Q: The target is a bacterial glycosyl transferase: MEEALWKDRLLSVIIPCYNEEKLILDLVMSVLASPVPNKEIIVIDDGSTDGTVHILREAVESLVTKVVYCQENRGKGAAIRRGIAEASGDVIIIQDADFEYSPDFYPQVVEPVLRGQAEACYGSRFAKTRWIKGAYVCNIFANWFLTWLSNCFTGYQLTDMETCFKAVRRDILQSLTLEQERFGIEPEITAKLAKAGCHIVEVPIDYAPRCKSSGKKIGFKDGLQAIACIWKYR

The starting design is an 85-residue minibinder: DDGPFLIGLNRFKERDKEGLVRLIMYIMLDGKTLKVYLVNANKKQILAQIEVELTEEEAKRIVKEAKEIPEELFERYLRKLREAQ

Structure prediction before any mutation:
Amino acid sequence: MEEALWKDRLLSVIIPCYNEEKLILDLVMSVLASPVPNKEIIVIDDGSTDGTVHILREAVESLVTKVVYCQENRGKGAAIRRGIAEASGDVIIIQDADFEYSPDFYPQVVEPVLRGQAEACYGSRFAKTRWIKGAYVCNIFANWFLTWLSNCFTGYQLTDMETCFKAVRRDILQSLTLEQERFGIEPEITAKLAKAGCHIVEVPIDYAPRCKSSGKKIGFKDGLQAIACIWKYR
Amino acid sequence: DDGPFLIGLNRFKERDKEGLVRLIMYIMLDGKTLKVYLVNANKKQILAQIEVELTEEEAKRIVKEAKEIPEELFERYLRKLREAQ
Repeated sequence: MEEALWKDRLLSVIIPCYNEEKLILDLVMSVLASPVPNKEIIVIDDGSTDGTVHILREAVESLVTKVVYCQENRGKGAAIRRGIAEASGDVIIIQDADFEYSPDFYPQVVEPVLRGQAEACYGSRFAKTRWIKGAYVCNIFANWFLTWLSNCFTGYQLTDMETCFKAVRRDILQSLTLEQERFGIEPEITAKLAKAGCHIVEVPIDYAPRCKSSGKKIGFKDGLQAIACIWKYR
Repeated sequence: DDGPFLIGLNRFKERDKEGLVRLIMYIMLDGKTLKVYLVNANKKQILAQIEVELTEEEAKRIVKEAKEIPEELFERYLRKLREAQ
């Protein structure tokens, strides 16, 4: 870890959270333990209805910079948009609360943006391999297809457009007028980075599931929404 | 599914050269792995952490009997955390 690179630099970690009472505390601990020395952690509760709010108030607020409690569930995209607005760091990264992506990879994903190699860096699950053991086969094919379709319109050559691990310069990300409230936020961000003339680099991330999480299935309606968003923002 | 569970959360204060520091010990169980963190709540910083692998019987007993950590057990964990540094 190059501490000189992080001198006077801050990473904003945005954690959208909905009904994650079992995982949210352990996730926040892993973010705190990550090898990035200077970070702010912003948790956005998207109107949870289980014990999530209780554990956020009792255990998590002492660990993070800010917790925002939304009145109702509006979707992951809405939570991400709120977190972007609250961020004050130099680079923003999105961290899902479900442990599919390890905070141990923050340096690899964030440092290319800090070094000025690109305005955004995506952690790709597929940069080294086409297959991920333990992942649903339909999710792999859906991700490949959606990424290919996005590349056709944006001109990028990405391998994993749907990745959660998007590190983007804060000033650029906050300048985008984002409007998707749910699953379509990922293609929207990518399309609007392309329209802004931004470069995106990809780095490989090790996704070696220990059968602890099988990932979430992409529903047929979610896939159609992603296609519609890719088309809408072409 | 076996966790992670929050087994205990103990707050206390200590004085250092910069004034009073709020410390929090988090005790968590993930499957058979006991995770203990000592956190500086002012700086949002993990000061020490230990992971201990338990037997299945030990993990089940802890889940069944989980309540406030007795003071003498708390002091034992704190000493082990300091020694692991």

Where do they meet?

A: The binder's strands lie across a mostly helical patch of the target, where hydrophobic L25, M29, L32, A33, A59 and L63 sit alongside polar K22, D26, E58 and S62. All structures and binding effects here are computed, not measured.

Q: With the starting design as the parent, what does I24E+Y26W+Q49H do?

A: In strand 2, binder Y26 rests against target L25, M29, A59 and L63 and hydrogen-bonds to the A59 backbone. Binder I24 and Q49 only graze target S62 and A33, respectively. The mutant is predicted to be severely damaging. It cannot be placed reliably on the target. Replacing the well-connected tyrosine is a plausible cause, but the edits are not separated.

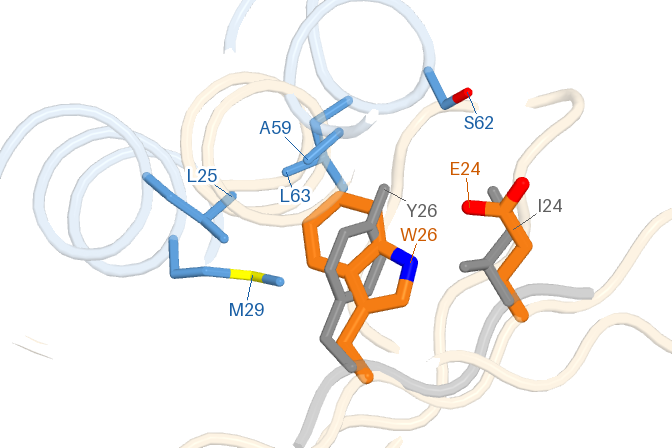
Y26W and I24E overlaid on the parent's pose near target L25, M29, A59, S62 and L63, with old side chains gray, new ones orange and target residues blue. These views use one predicted model apiece and draw its polar contacts as dashes; the text follows the consensus of the predictions, so the two can differ.

Q: What about P4L+Y37W+V39S?

A: Binder P4, in a loop, touches target K22, L23 and D26, while Y37 and V39 in strand 3 meet target M29 and L63, respectively. These edits are expected to reduce affinity greatly, and no dependable binding mode emerges. Crowding by tryptophan, lost hydrophobic contact with serine or a looser loop could each contribute.

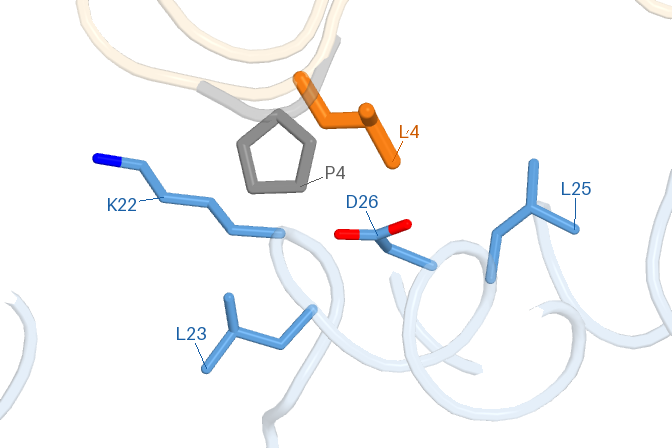
P4L overlaid on the parent's pose beside target K22, L23, L25 and D26.

Q: And L9A?

A: Binder L9, in strand 1, leans on target A59. Shortening it is predicted to be very damaging. The mutant's placement is uncertain, but alanine probably cannot reach across to so small a partner.

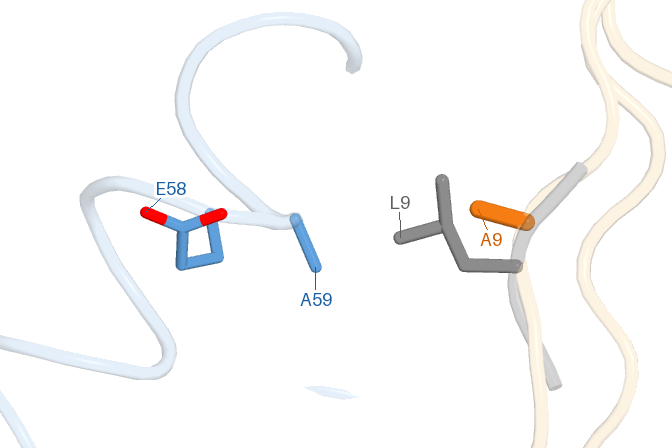
L9A with target E58 and A59.

Q: How does P4L fare alone?

A: It replaces the same proline beside target K22, L23 and D26, and is expected to reduce affinity, though less than the triple mutant containing it. The binding geometry is again unresolved. Proline restricts the backbone, so it may hold this loop in a useful shape.

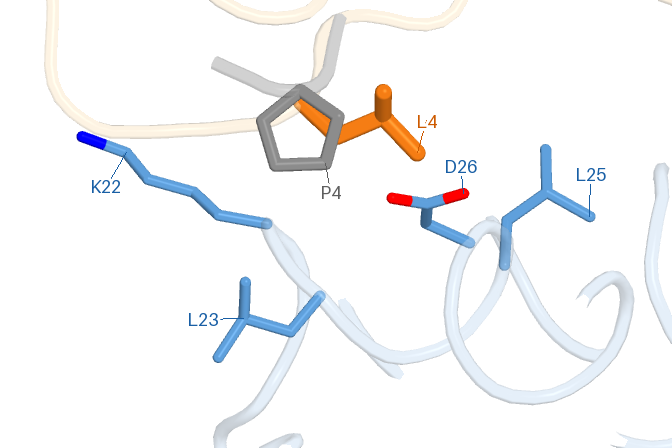
P4L with target K22, L23, L25 and D26.

Q: What happens with M25V?

A: Binder M25, in strand 2, has no lasting contact with the target. The edit is predicted to be strongly advantageous, and this mutant becomes the parent. Valine has no such contact either, so contacts do not explain the gain. Its branched side chain favors strands and may steady the one carrying binder Y26.

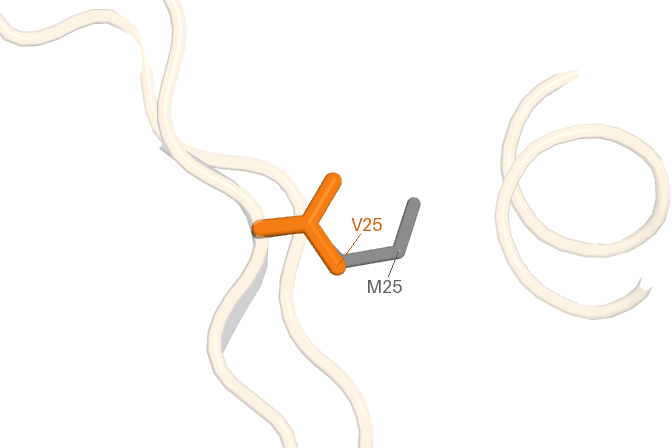
M25V, with no target residue close enough to draw.

Q: And K44L?

A: Binder K44, in strand 4, hydrogen-bonds to the backbone of target S62 and lies against L63 and V64. Leucine here is expected to reduce affinity sharply. It touches target I41 and V64 and makes a backbone hydrogen bond to target K39. Meanwhile, binder L9, R11 and Y26 lose their contacts with target A59, E58 and L25, respectively, suggesting that the binder slips out of position.

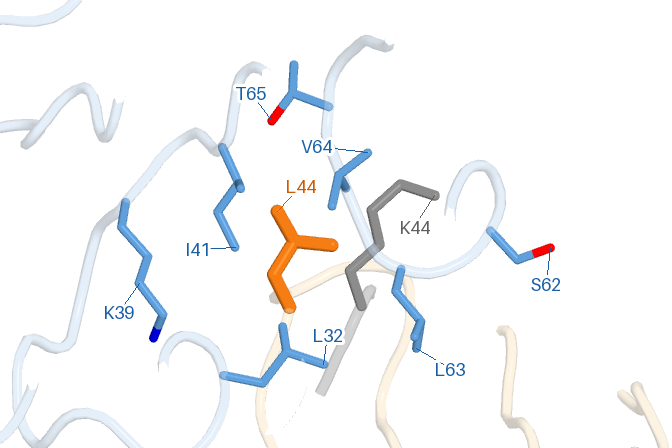
K44L among target K39, I41, S62, L63 and V64.

Q: What does I69N do?

A: Binder I69 sits in a loop without a persistent target partner. The edit is expected to enhance affinity, and joins M25V in the parent. Asparagine gains no partner, so the cause is unclear; a polar residue may simply suit the loop.

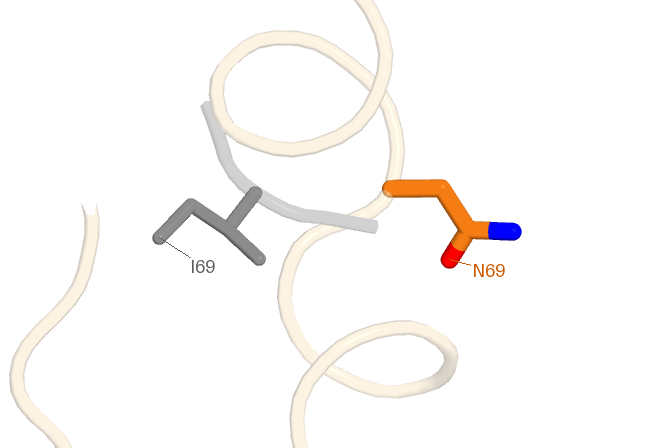
I69N, with the old binder overlaid on the new pose and no target residue near enough to draw.

Q: How about R61K?

A: Binder R61, in helix 1, does not steadily engage the target. Lysine is predicted to be tolerated, keeping the positive charge and adding no contact. The parent stays as it is.

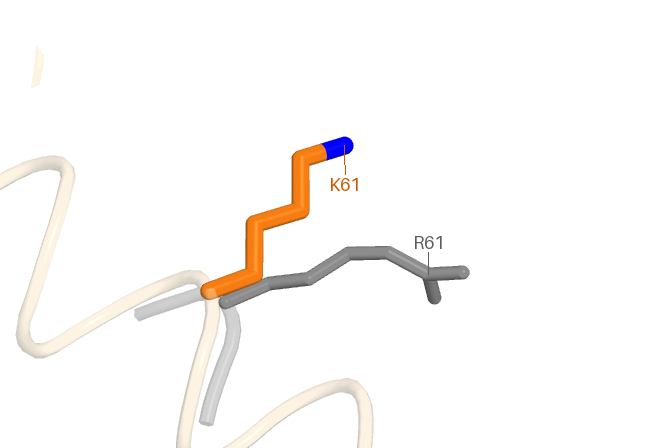
R61K, with no target residue in drawing range.

Q: And K17E?

A: Binder K17 is a loop residue with no stable target contact. Reversing its charge is expected to leave affinity about the same, so the parent keeps lysine. The glutamate also stays off the target, although binder D30 gains a salt bridge with target R210.

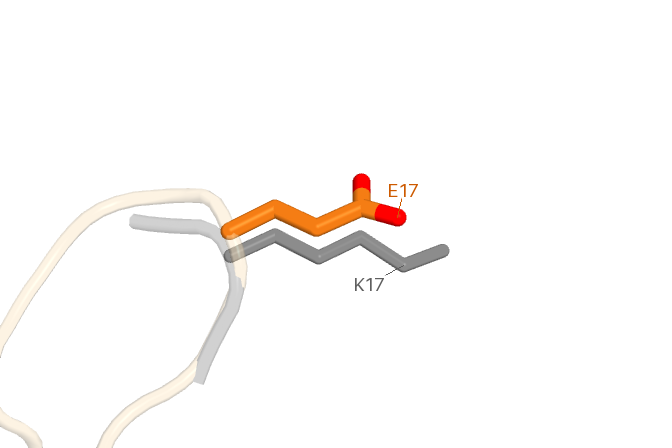
K17E, with no target residue close enough to show.

Q: What about K44I?

A: This again removes the lysine that bonds to the target's S62 backbone and touches L63 and V64. It is predicted to be damaging. Isoleucine keeps both hydrophobic contacts but not the hydrogen bond. Leucine loses that bond too, which suggests that lysine's polar tip matters.

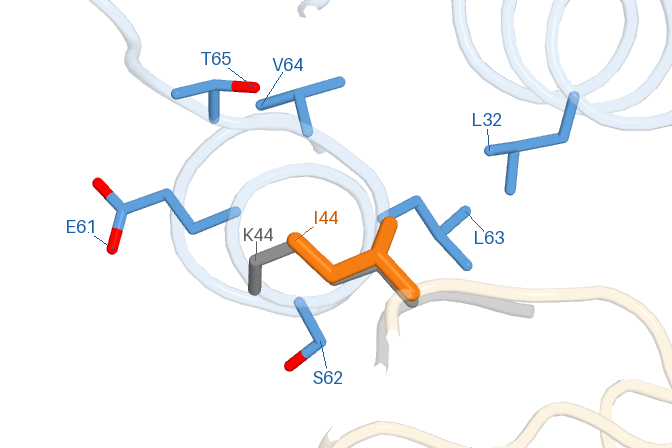
K44I near target S62, L63 and V64.

Q: What comes of D1E+P4E+R11K?

A: Binder D1 has no regular partner, P4 touches target K22 and D26, and R11 in strand 1 hydrogen-bonds to the target's E58 backbone. Together the edits are expected to reduce affinity. Binder E1 remains free, and K11 bonds to target S62 instead. Binder E4 keeps proline's contacts and adds a backbone hydrogen bond with target K22, but brings negative charge near target D26. Repulsion, lost loop stiffness or the missing arginine bond could be responsible.

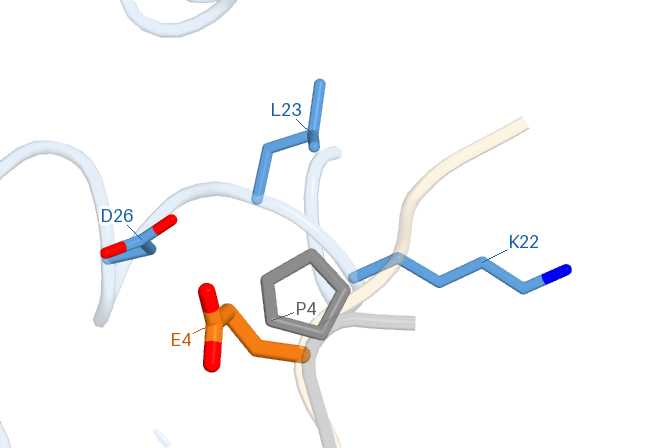
P4E beside target K22, L23 and D26.

Q: And G8L+N10R+D30R?

A: Binder G8 and N10, in strand 1, lack steady target contacts, while D30 in strand 2 sits near the like-charged target D26. The combination is predicted to be tolerated, with no clear gain, and is not carried forward. Binder R30 forms a salt bridge with target D26 and touches F99, while binder L8 and R10 stay unengaged. The charge pairing looks favorable, so the contacts leave this flat result unexplained.

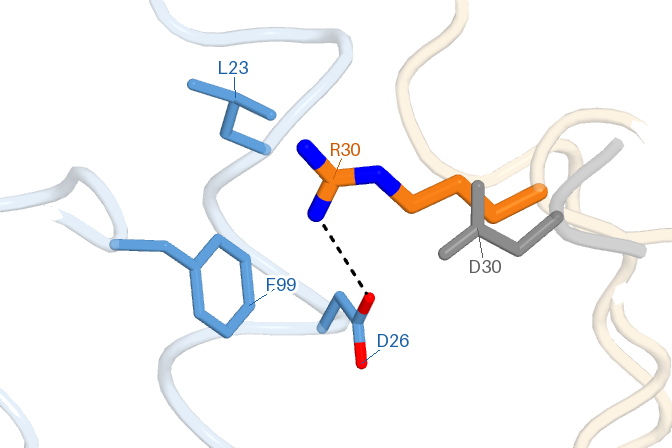
D30R with target L23, D26 and F99.

Q: What does E72K do?

A: Binder E72, in helix 2, has no consistent target contact. Predicted affinity is essentially unchanged, probably because lysine has none either. The parent keeps glutamate.

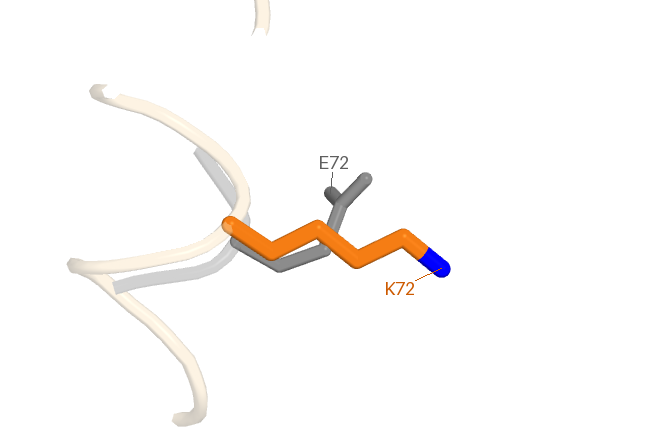
E72K, with no target residue near enough to appear.

Q: And Y26S?

A: Binder Y26, in strand 2, covers target L25, M29, A59 and L63 and hydrogen-bonds to the A59 backbone. Serine is predicted to be highly damaging, so the parent keeps tyrosine. The small side chain only brushes target M29, and binder K44 loses its bond to the target's S62 backbone. Binder I24 picks up target S62 and L63, and binder K44 meets target L32, but these contacts apparently do not compensate. Since the mutant with tryptophan here also fares poorly, the site may need tyrosine's particular ring and hydroxyl rather than bulk alone.

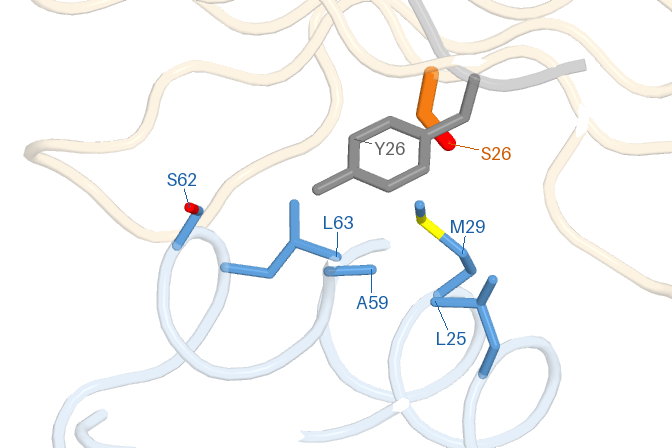
Y26S with target L25, M29, A59, S62 and L63.

Q: How about G8L+K17E+D30R?

A: Of these binder residues, only D30 stays near the target, beside its acidic D26. This mutant is predicted to be advantageous and becomes the parent. Binder R30 forms a salt bridge with target D26 and lies against K22 and L23, while binder L8 and E17 make no lasting contact. Strand 1 seems to rearrange: binder F5 gains target K22 and I55, and binder I7 replaces L6 against target L25. That packing and the charge pairing may both help, but no single edit earns the credit, since each also appears in a neutral mutant.

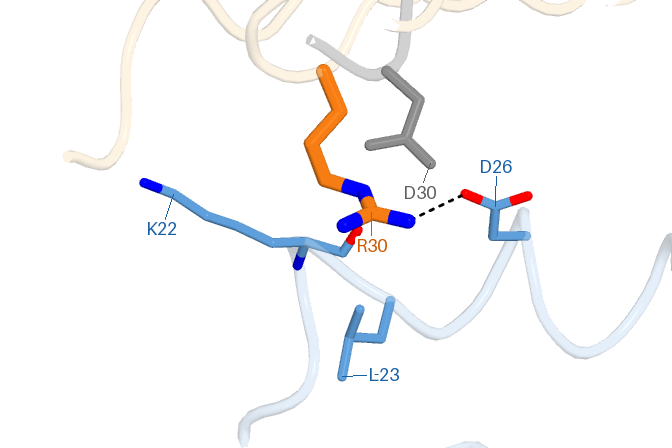
D30R with target K22, L23 and D26.

Q: Which design is best overall?

A: The one carrying G8L+K17E+M25V+D30R+I69N, a set expected to enhance affinity greatly over the start, with a confidently modelled interface. Its sequence is: DDGPFLILLNRFKERDEEGLVRLIVYIMLRGKTLKVYLVNANKKQILAQIEVELTEEEAKRIVKEAKENPEELFERYLRKLREAQ

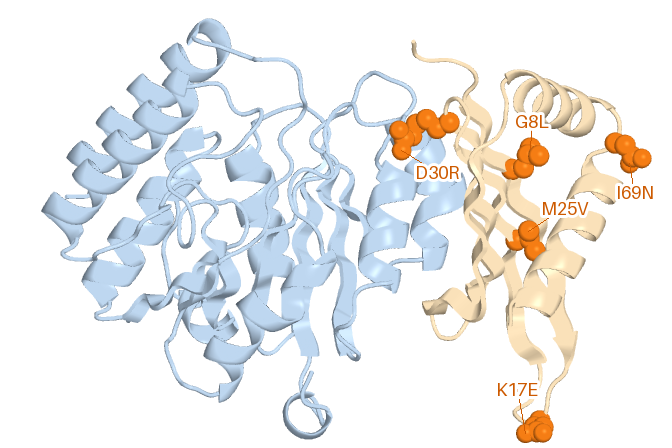
The whole final complex, with the target pale blue, the binder pale orange and side chains that differ from the start as orange spheres.

Q: What does this target want from a binder?

A: The predictions favor a hydrophobic strand face built around binder Y26, whose ring covers target L25, M29, A59 and L63 and which also bonds to the A59 backbone. Around it, binder F5, I7, L9, M28, Y37, V39 and I46 supply aromatic and aliphatic packing. At the edges, they favor long, positive side chains: binder R11 and K44 to reach the target backbone at E58 and S62, and binder R30 and K35 to pair with target D26. Away from the interface, they prefer valine at binder position 25 and asparagine at 69.

They disfavor shrinking binder L9 or Y26, making K44 purely hydrophobic and swapping P4 for leucine. Less certainly, they argue against acidic side chains near target D26.